Substitutions in a nanobody against an SRPBCC family protein

The starting design is a 118-residue nanobody (VHH) that sits against a helical stretch of an SRPBCC family protein from Pseudomonadota, using its CDR loops and part of its framework. The structures here are all predicted, and every statement about binding comes from computed assessments of their interfaces, with nothing measured.

Target sequence: MSQQRIDVVQEFRKPVEEVFAYLADHNNLTKVFGIPVKRVRDGQGDVNGVGSVRSMGFAPLAVEETVVGVVQNQSIDYEITRGGGPLKNHHGRLTFTKTASGSRVQWSITFESPLPVVGTVVRQVLKQGLSMGLRKIA

Starting nanobody: QVQLQESGGGLVQAGGSLRLSCAASGTIYSLNAMGWYRQAPGKEREFVATILYNGFPAYADSVKGRFTISRDNAKNTVYLQMNSLKPEDTAVYYCAVIYLTDLSEAYWGQGTQVTVSS

Predicted structure:
Amino acid sequence: MSQQRIDVVQEFRKPVEEVFAYLADHNNLTKVFGIPVKRVRDGQGDVNGVGSVRSMGFAPLAVEETVVGVVQNQSIDYEITRGGGPLKNHHGRLTFTKTASGSRVQWSITFESPLPVVGTVVRQVLKQGLSMGLRKIA
Amino acid sequence: QVQLQESGGGLVQAGGSLRLSCAASGTIYSLNAMGWYRQAPGKEREFVATILYNGFPAYADSVKGRFTISRDNAKNTVYLQMNSLKPEDTAVYYCAVIYLTDLSEAYWGQGTQVTVSS
């Protein structure tokens, strides 16, 4: 299994609370990535919080991602819980930091691929998507 | 089924340049990544460069700034311009296609030898 890691950092001239609220809302991710994203299960107490699930992408490559951790205005953790094809052990984390001129988001993804060549391509696709998507809403 | 044919390899002195081509034929799905991987004797095949269907490239750190990947979607051909070649670039270079709609497989060419002499 080949381990892959993506780290994308984007600066915003917006308060951390605003950026967090936007990215925490599953349904806004359609605008970030330009692909179908829809919340398919509400979280406990917060519809976008821990336990909530989003469906992302087009069949047959659509995946479901479940939020597994939230620290308000600081971090969101999620994992693929359905789909993903041959990819394994996917974990995503957004980290939000207040800065002098606004805020910073670091979006980190780790996963494993049984074929290293596929892993490098998936990493490239995800990095492009995150980088372009975050820049679009900055 | 896609078939890949590499060309452009050969013997070159350090500091020289080569341009590799990989023509894809047969059935080719549009949402793909094409790329170059290389294998030196006694080593594992390693990533060199990839380019997505929309032209977005990525490079291994060891070749960044020296190699440029490009593609011509009308000809289903990917190119690797290799400048400032070093002896450590000596390897068999393999073309690969990965379809973004089926991540369980990769398709490979037969390879083309690049030899960089000092």

Residues are numbered sequentially along each chain, without an antibody numbering scheme. Much of the interface is hydrophobic. In the binder's CDR3, Ile98 lies against target Val117, Val118 and Val121, and Leu100 against target Val125. Binder Leu103 meets target Pro86, Val118 and Val122, and its neighbour Ser104 also reaches that proline. Ala33 in CDR1 faces target Val121. From the framework, Tyr37 and Trp108 cover target Val117, while Phe47 rests on target Thr120, which also hydrogen bonds with Tyr37.

CDR2 gathers around target Gln124, which hydrogen bonds with binder Thr50 and the backbone of Phe56 and is flanked by binder Leu52 and Ala58. Leu52 also contacts target Val125, and Phe56 target Gln128.

Step 1 is T50Y, in CDR2, and the result is expected to be a much weaker binder than the start. Threonine's short side chain supplies a hydrogen bond to target Gln124. Tyrosine also has a hydroxyl, but carries it beyond a large ring, so it probably overshoots that partner and crowds the helix. The variant cannot be placed reliably on the target, leaving its new contacts unknown.

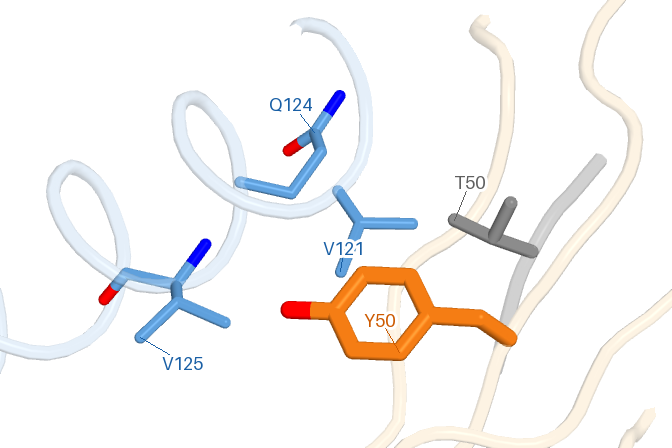
T50Y beside target Val121, Gln124 and Val125, with the old side chain in gray, the new one in orange and target residues in blue. The close-ups each come from a single predicted structure, whose polar contacts are dashed; only those that persist from model to model count as bonds in the text.

Step 2 combines F56N and L100A, giving what is expected to be a far weaker binder. Binder Phe56 originally leans on target Gln128 and Leu100 on target Val125, and no dependable binding arrangement emerges once both are replaced. Each substitution removes nonpolar surface, a plausible cause, although their separate effects cannot be read from the pair.

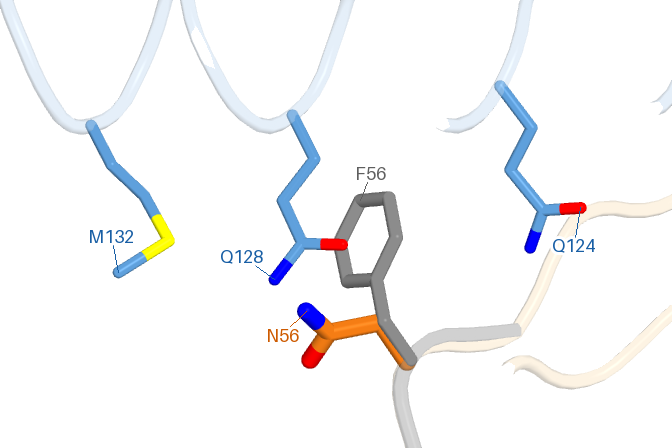
F56N, with the variant laid onto the earlier pose near target Gln124, Gln128 and Met132.

With A33V and L103F in step 3, the expectation is again a much weaker binder. Both enlarge a side chain that already meets the target, Ala33 at target Val121 and Leu103 at target Pro86, Val118 and Val122. The model finds no convincing fit afterward. The chemistry stays hydrophobic, so I would suspect size or shape at one or both sites.

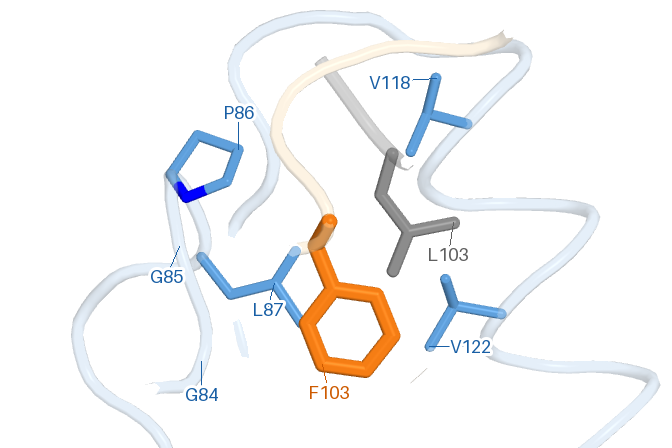
L103F among target Gly84, Gly85, Pro86, Leu87, Val118 and Val122.

Step 4, T101N in CDR3, is expected to leave binding about the same. The threonine only grazes target Leu61, and the asparagine only grazes neighbouring Pro60. Exchanging small polar residues at the rim seems to cost and gain little, and the start remains the running best.

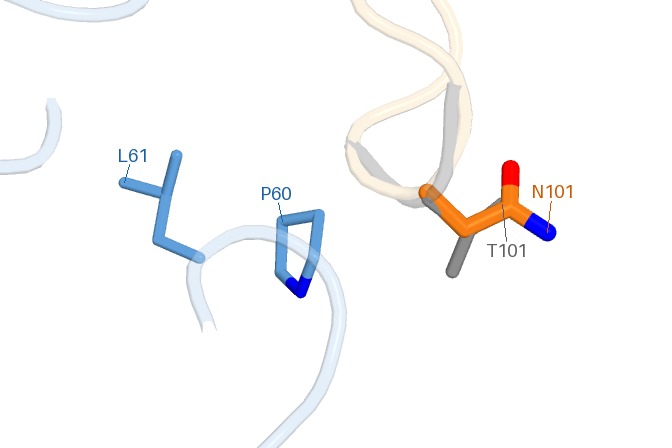
T101N next to target Pro60 and Leu61.

Step 5 pairs I98F with T101I and is expected to produce a far weaker binder, with no trustworthy placement on the target. Binder Ile98 normally nestles among target Val117, Val118 and Val121, whereas Thr101 hardly reaches target Leu61. A rigid ring disturbing the valine cluster is the likelier explanation, but neither substitution is tested alone.

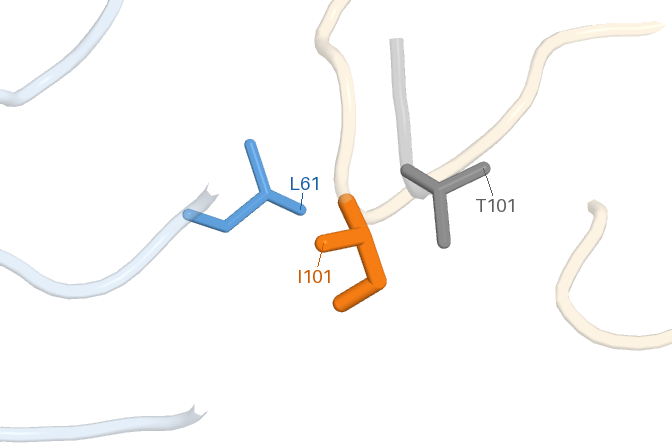
T101I, with the variant laid onto the earlier pose beside target Leu61.

Step 6 brings Y29T in CDR1 and E105K in CDR3, and this design is expected to be a stronger binder. Position 29 has no persistent target contact before or after. At 105, glutamate and lysine both just brush target Leu115 and Val118, and the charge reversal creates no salt bridge to the target. The contacts do not explain the gain or show which substitution matters. Both are carried forward in the new running best.

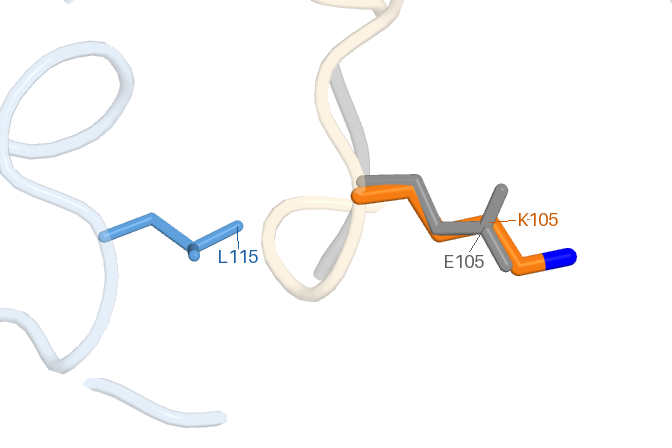
E105K near target Leu115.

In step 7, A33I and T101R are expected to make a much weaker binder than this running best. Ile33 still meets target Val121, while Arg101 loses the faint contact with target Leu61. The nanobody shifts, so that its Tyr37 hydrogen bonds to the backbone of target Val117 and its Phe47 reaches target Val121 and Gln124. Meanwhile Gln124 loses its hydrogen bonds to binder Thr50 and Phe56 and its packing with Leu52. Extra bulk at 33 may push the helix away from CDR2, which would also fit step 3, though both steps include another substitution.

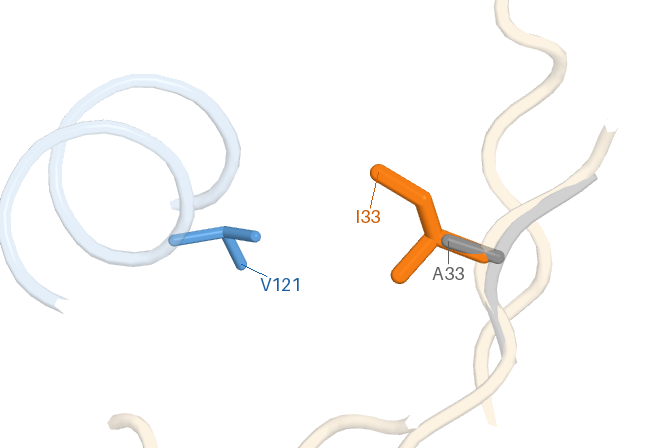
A33I at target Val121, with the old binder laid onto the new pose.

Step 8 tries A58F and L103Y, and a far weaker binder is expected. In the running best, Ala58 sits against target Gln124, and Leu103 fits between the target's loop residues Pro86 and Leu87 and its Val118 and Val122. The variant has no well-defined docking position. Either ring could be too large for its space, and as in step 3, an aromatic at 103 is only one of the suspects.

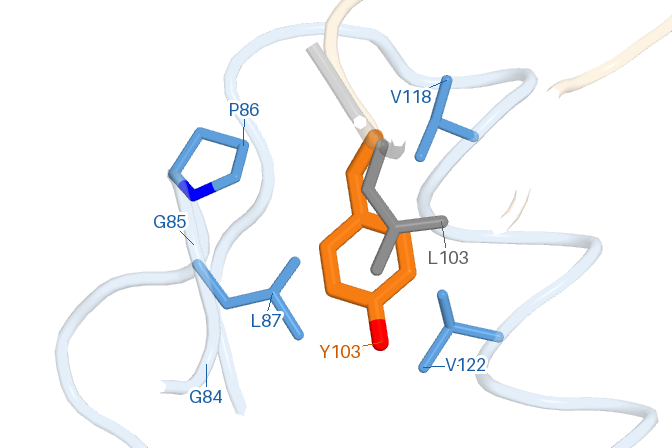
L103Y with target Gly84, Gly85, Pro86, Leu87, Val118 and Val122.

L52N and T101P make up step 9, which is expected to give a much weaker binder. Leu52 had covered target Gln124 and Val125, with Thr101 skimming target Leu61, but the new complex is too uncertain to interpret. Asparagine is close to leucine in size, yet its polar amide is a poor partner for valine. Proline could also distort CDR3 by restricting its backbone.

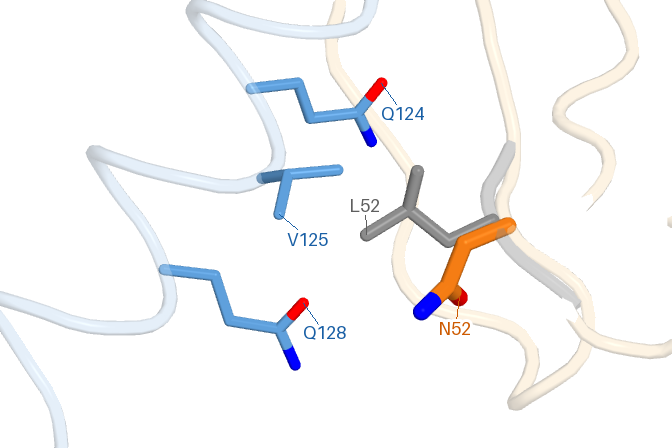
L52N, with the variant laid onto the earlier pose near target Gln124, Val125 and Gln128.

Step 10 is I98Y alone, expected to be a far weaker binder. Isoleucine's fit against target Val117, Val118 and Val121 gives way to no credible pose. Here the loss belongs to position 98. Together with step 5, it suggests that this patch suits a branched aliphatic side chain and has little room for an aromatic one.

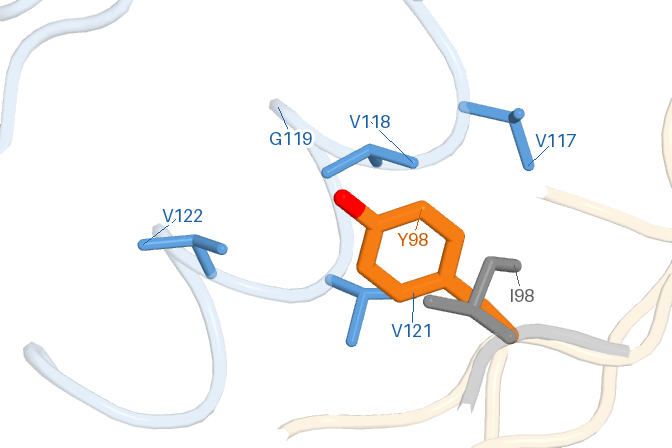
I98Y, with the variant laid onto the earlier pose among target Val117, Val118, Gly119, Val121 and Val122.

Step 11 puts L52N together with A106G, and the expected result is a much weaker binder. Ala106 in CDR3 has only glancing contact with target Leu115 and Val117, compared with Leu52's firm seat on target Gln124 and Val125. The variant's placement is unresolved. Sharing L52N with step 9 strengthens the case against a polar residue there, although glycine might also loosen CDR3.

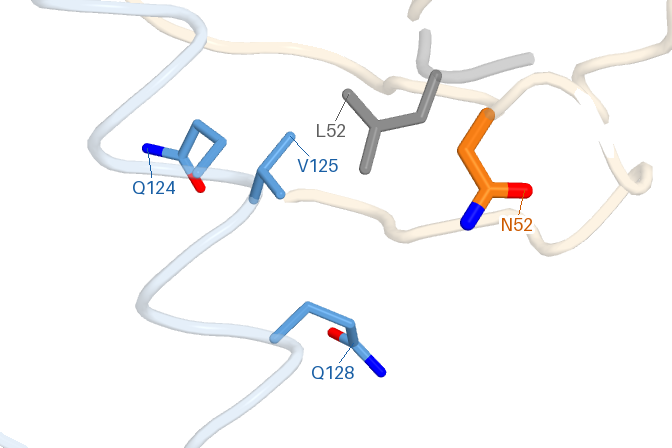
L52N facing target Gln124, Val125 and Gln128.

For step 12, I51S and L52Y together are expected to yield a far weaker binder. Ser51 gives up isoleucine's marginal contact with target Gln124, and Tyr52 keeps target Val125 but leaves Gln124. The pose moves, bringing binder Leu31 onto target Leu61, Phe47 onto target Gln124, and Tyr37 into a hydrogen bond with the backbone of target Val117. Binder Ala33 comes off target Val121, and Thr50 and Phe56 lose their hydrogen bonds to Gln124. Tyrosine may be too bulky, or serine may remove internal support for CDR2.

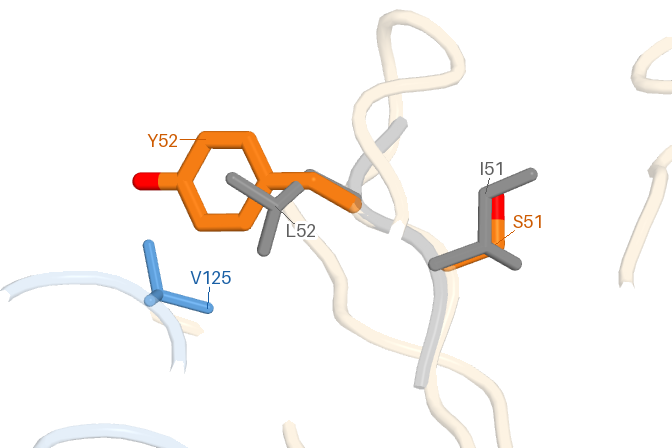
L52Y and I51S near target Val125, with the old binder laid onto the new pose.

Step 13 makes only L52F, and it too is expected to be a much weaker binder. Where leucine fitted against target Gln124 and Val125, phenylalanine leaves the model without a reliable complex. Hydrophobicity alone is apparently insufficient. The asparagine, tyrosine and phenylalanine variants all fit a need for both leucine's shape and its nonpolar character.

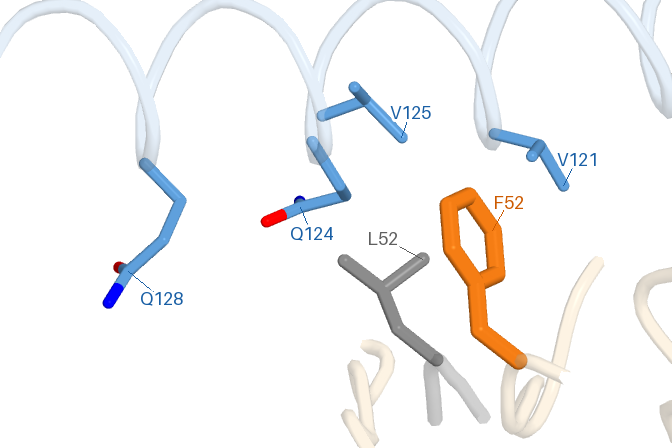
L52F alongside target Val121, Gln124, Val125 and Gln128.

Step 14 introduces F56S and S104F, and the design is expected to be a weaker binder. Ser56 retains the backbone hydrogen bond to target Gln124 but loses the packing on Gln128. At binder position 104, serine's light contact with target Pro86 and Leu115 becomes phenylalanine packing on Gly85 and Pro86, while binder Leu103 loses target Leu87. The new ring may gain its contacts at its neighbour's expense, though the serine could contribute to the loss.

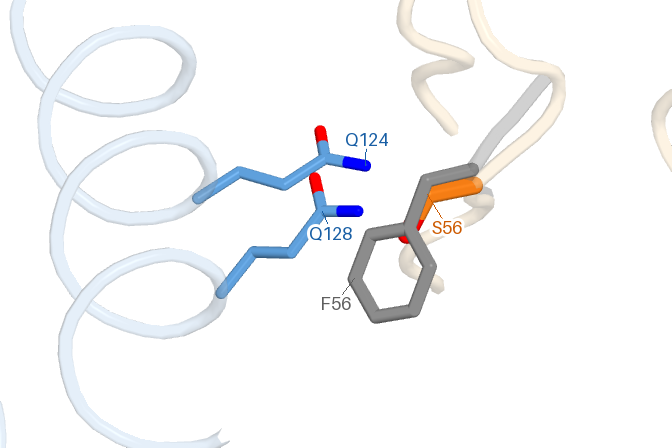
F56S beside target Gln124 and Gln128.

Step 15, F56G, is expected to be about as strong a binder as the running best, and is not kept. Glycine loses the contact with target Gln128 yet preserves the hydrogen bond to Gln124, which needs only the binder's backbone. The ring therefore looks dispensable in this pose. That turns suspicion toward L100A in step 2 and S104F in step 14, without proving that asparagine or serine would behave like glycine.

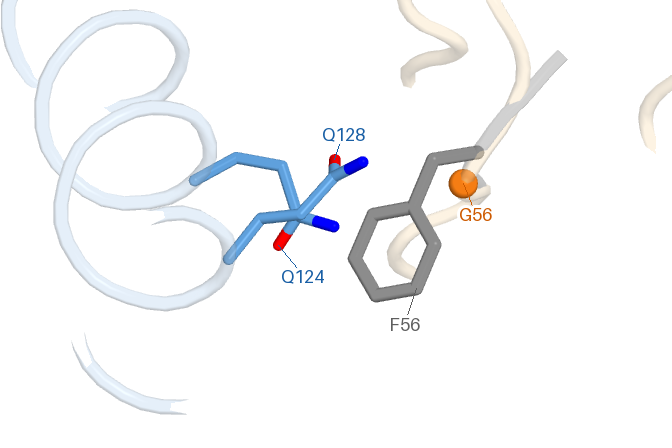
F56G with target Gln124 and Gln128.

Step 16 is P57T in CDR2, which is expected to make a much stronger binder and becomes the running best. The residue itself stays peripheral, with proline brushing target Gln124 and threonine brushing Gln128. The nanobody as a whole resettles, however. Its Leu31 gains target Pro60 and Leu61, and its Phe47 gains target Gln124. In exchange, binder Ala33 leaves target Val121, and Gln124 loses both the Thr50 hydrogen bond and the Leu52 packing. Removing proline's backbone constraint may let CDR2 adopt a better overall fit, an indirect effect that the contacts alone cannot establish.

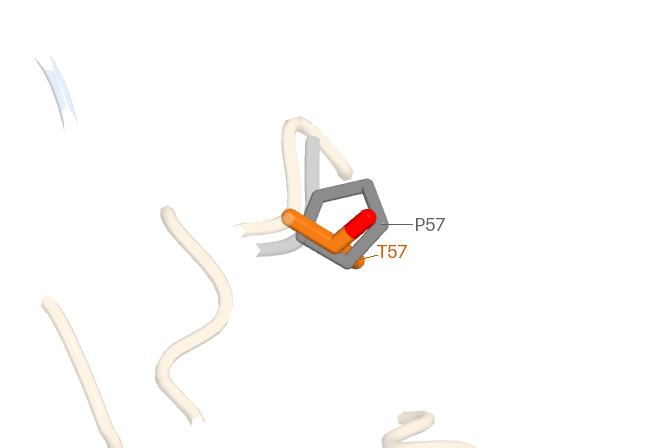
P57T, with the old binder laid onto the new pose.

The overall best carries Y29T, P57T and E105K. It has a confidently predicted interface and is expected to be a much stronger binder than the start.

Final nanobody: QVQLQESGGGLVQAGGSLRLSCAASGTITSLNAMGWYRQAPGKEREFVATILYNGFTAYADSVKGRFTISRDNAKNTVYLQMNSLKPEDTAVYYCAVIYLTDLSKAYWGQGTQVTVSS

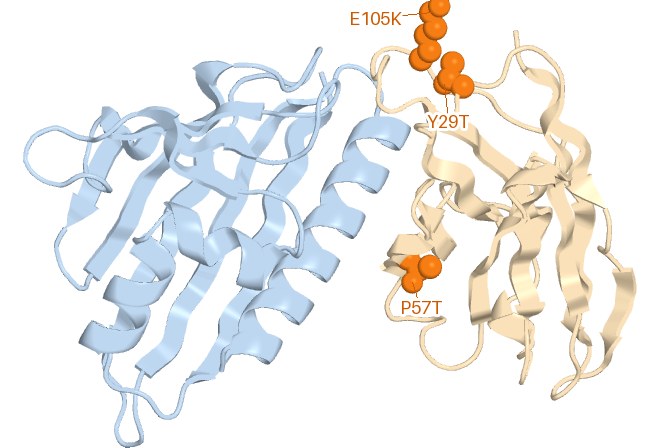
The whole final complex, with the target in pale blue, the binder in pale orange and the side chains changed by Y29T, P57T and E105K as orange spheres.

For this target, the predictions favor a closely fitted hydrophobic surface along the helical stretch, extended onto the nearby loops. In the final design, aliphatic binder residues supply much of it, with Ile98 on target Val117, Val118 and Val121, Leu52 on target Val125, and Leu103 on target Pro86, Leu87 and Val118. Binder Leu31 and Leu100 reach the target loop at Leu61. The existing framework aromatics complete that surface, Tyr37 and Trp108 at target Val117 and Phe47 at target Thr120 and Gln124. The binder's small Ala58 lies against target Gln124 and Gln128. Its Phe56 now spans target Val125, Gln128, Gly129 and Met132, so the earlier tolerance of glycine may no longer apply.

The clearest things to avoid are tyrosine at binder positions 50 and 98 and phenylalanine at 52, each predicted to weaken binding greatly by itself in the earlier pose. Paired substitutions also argue, less firmly, against a polar residue at 52 and extra bulk at 33, 58 or 103. The predictions favor keeping the central side chains at their present size and making changes around them, with threonine in place of proline at 57 and Thr29 and Lys105 retained as a pair.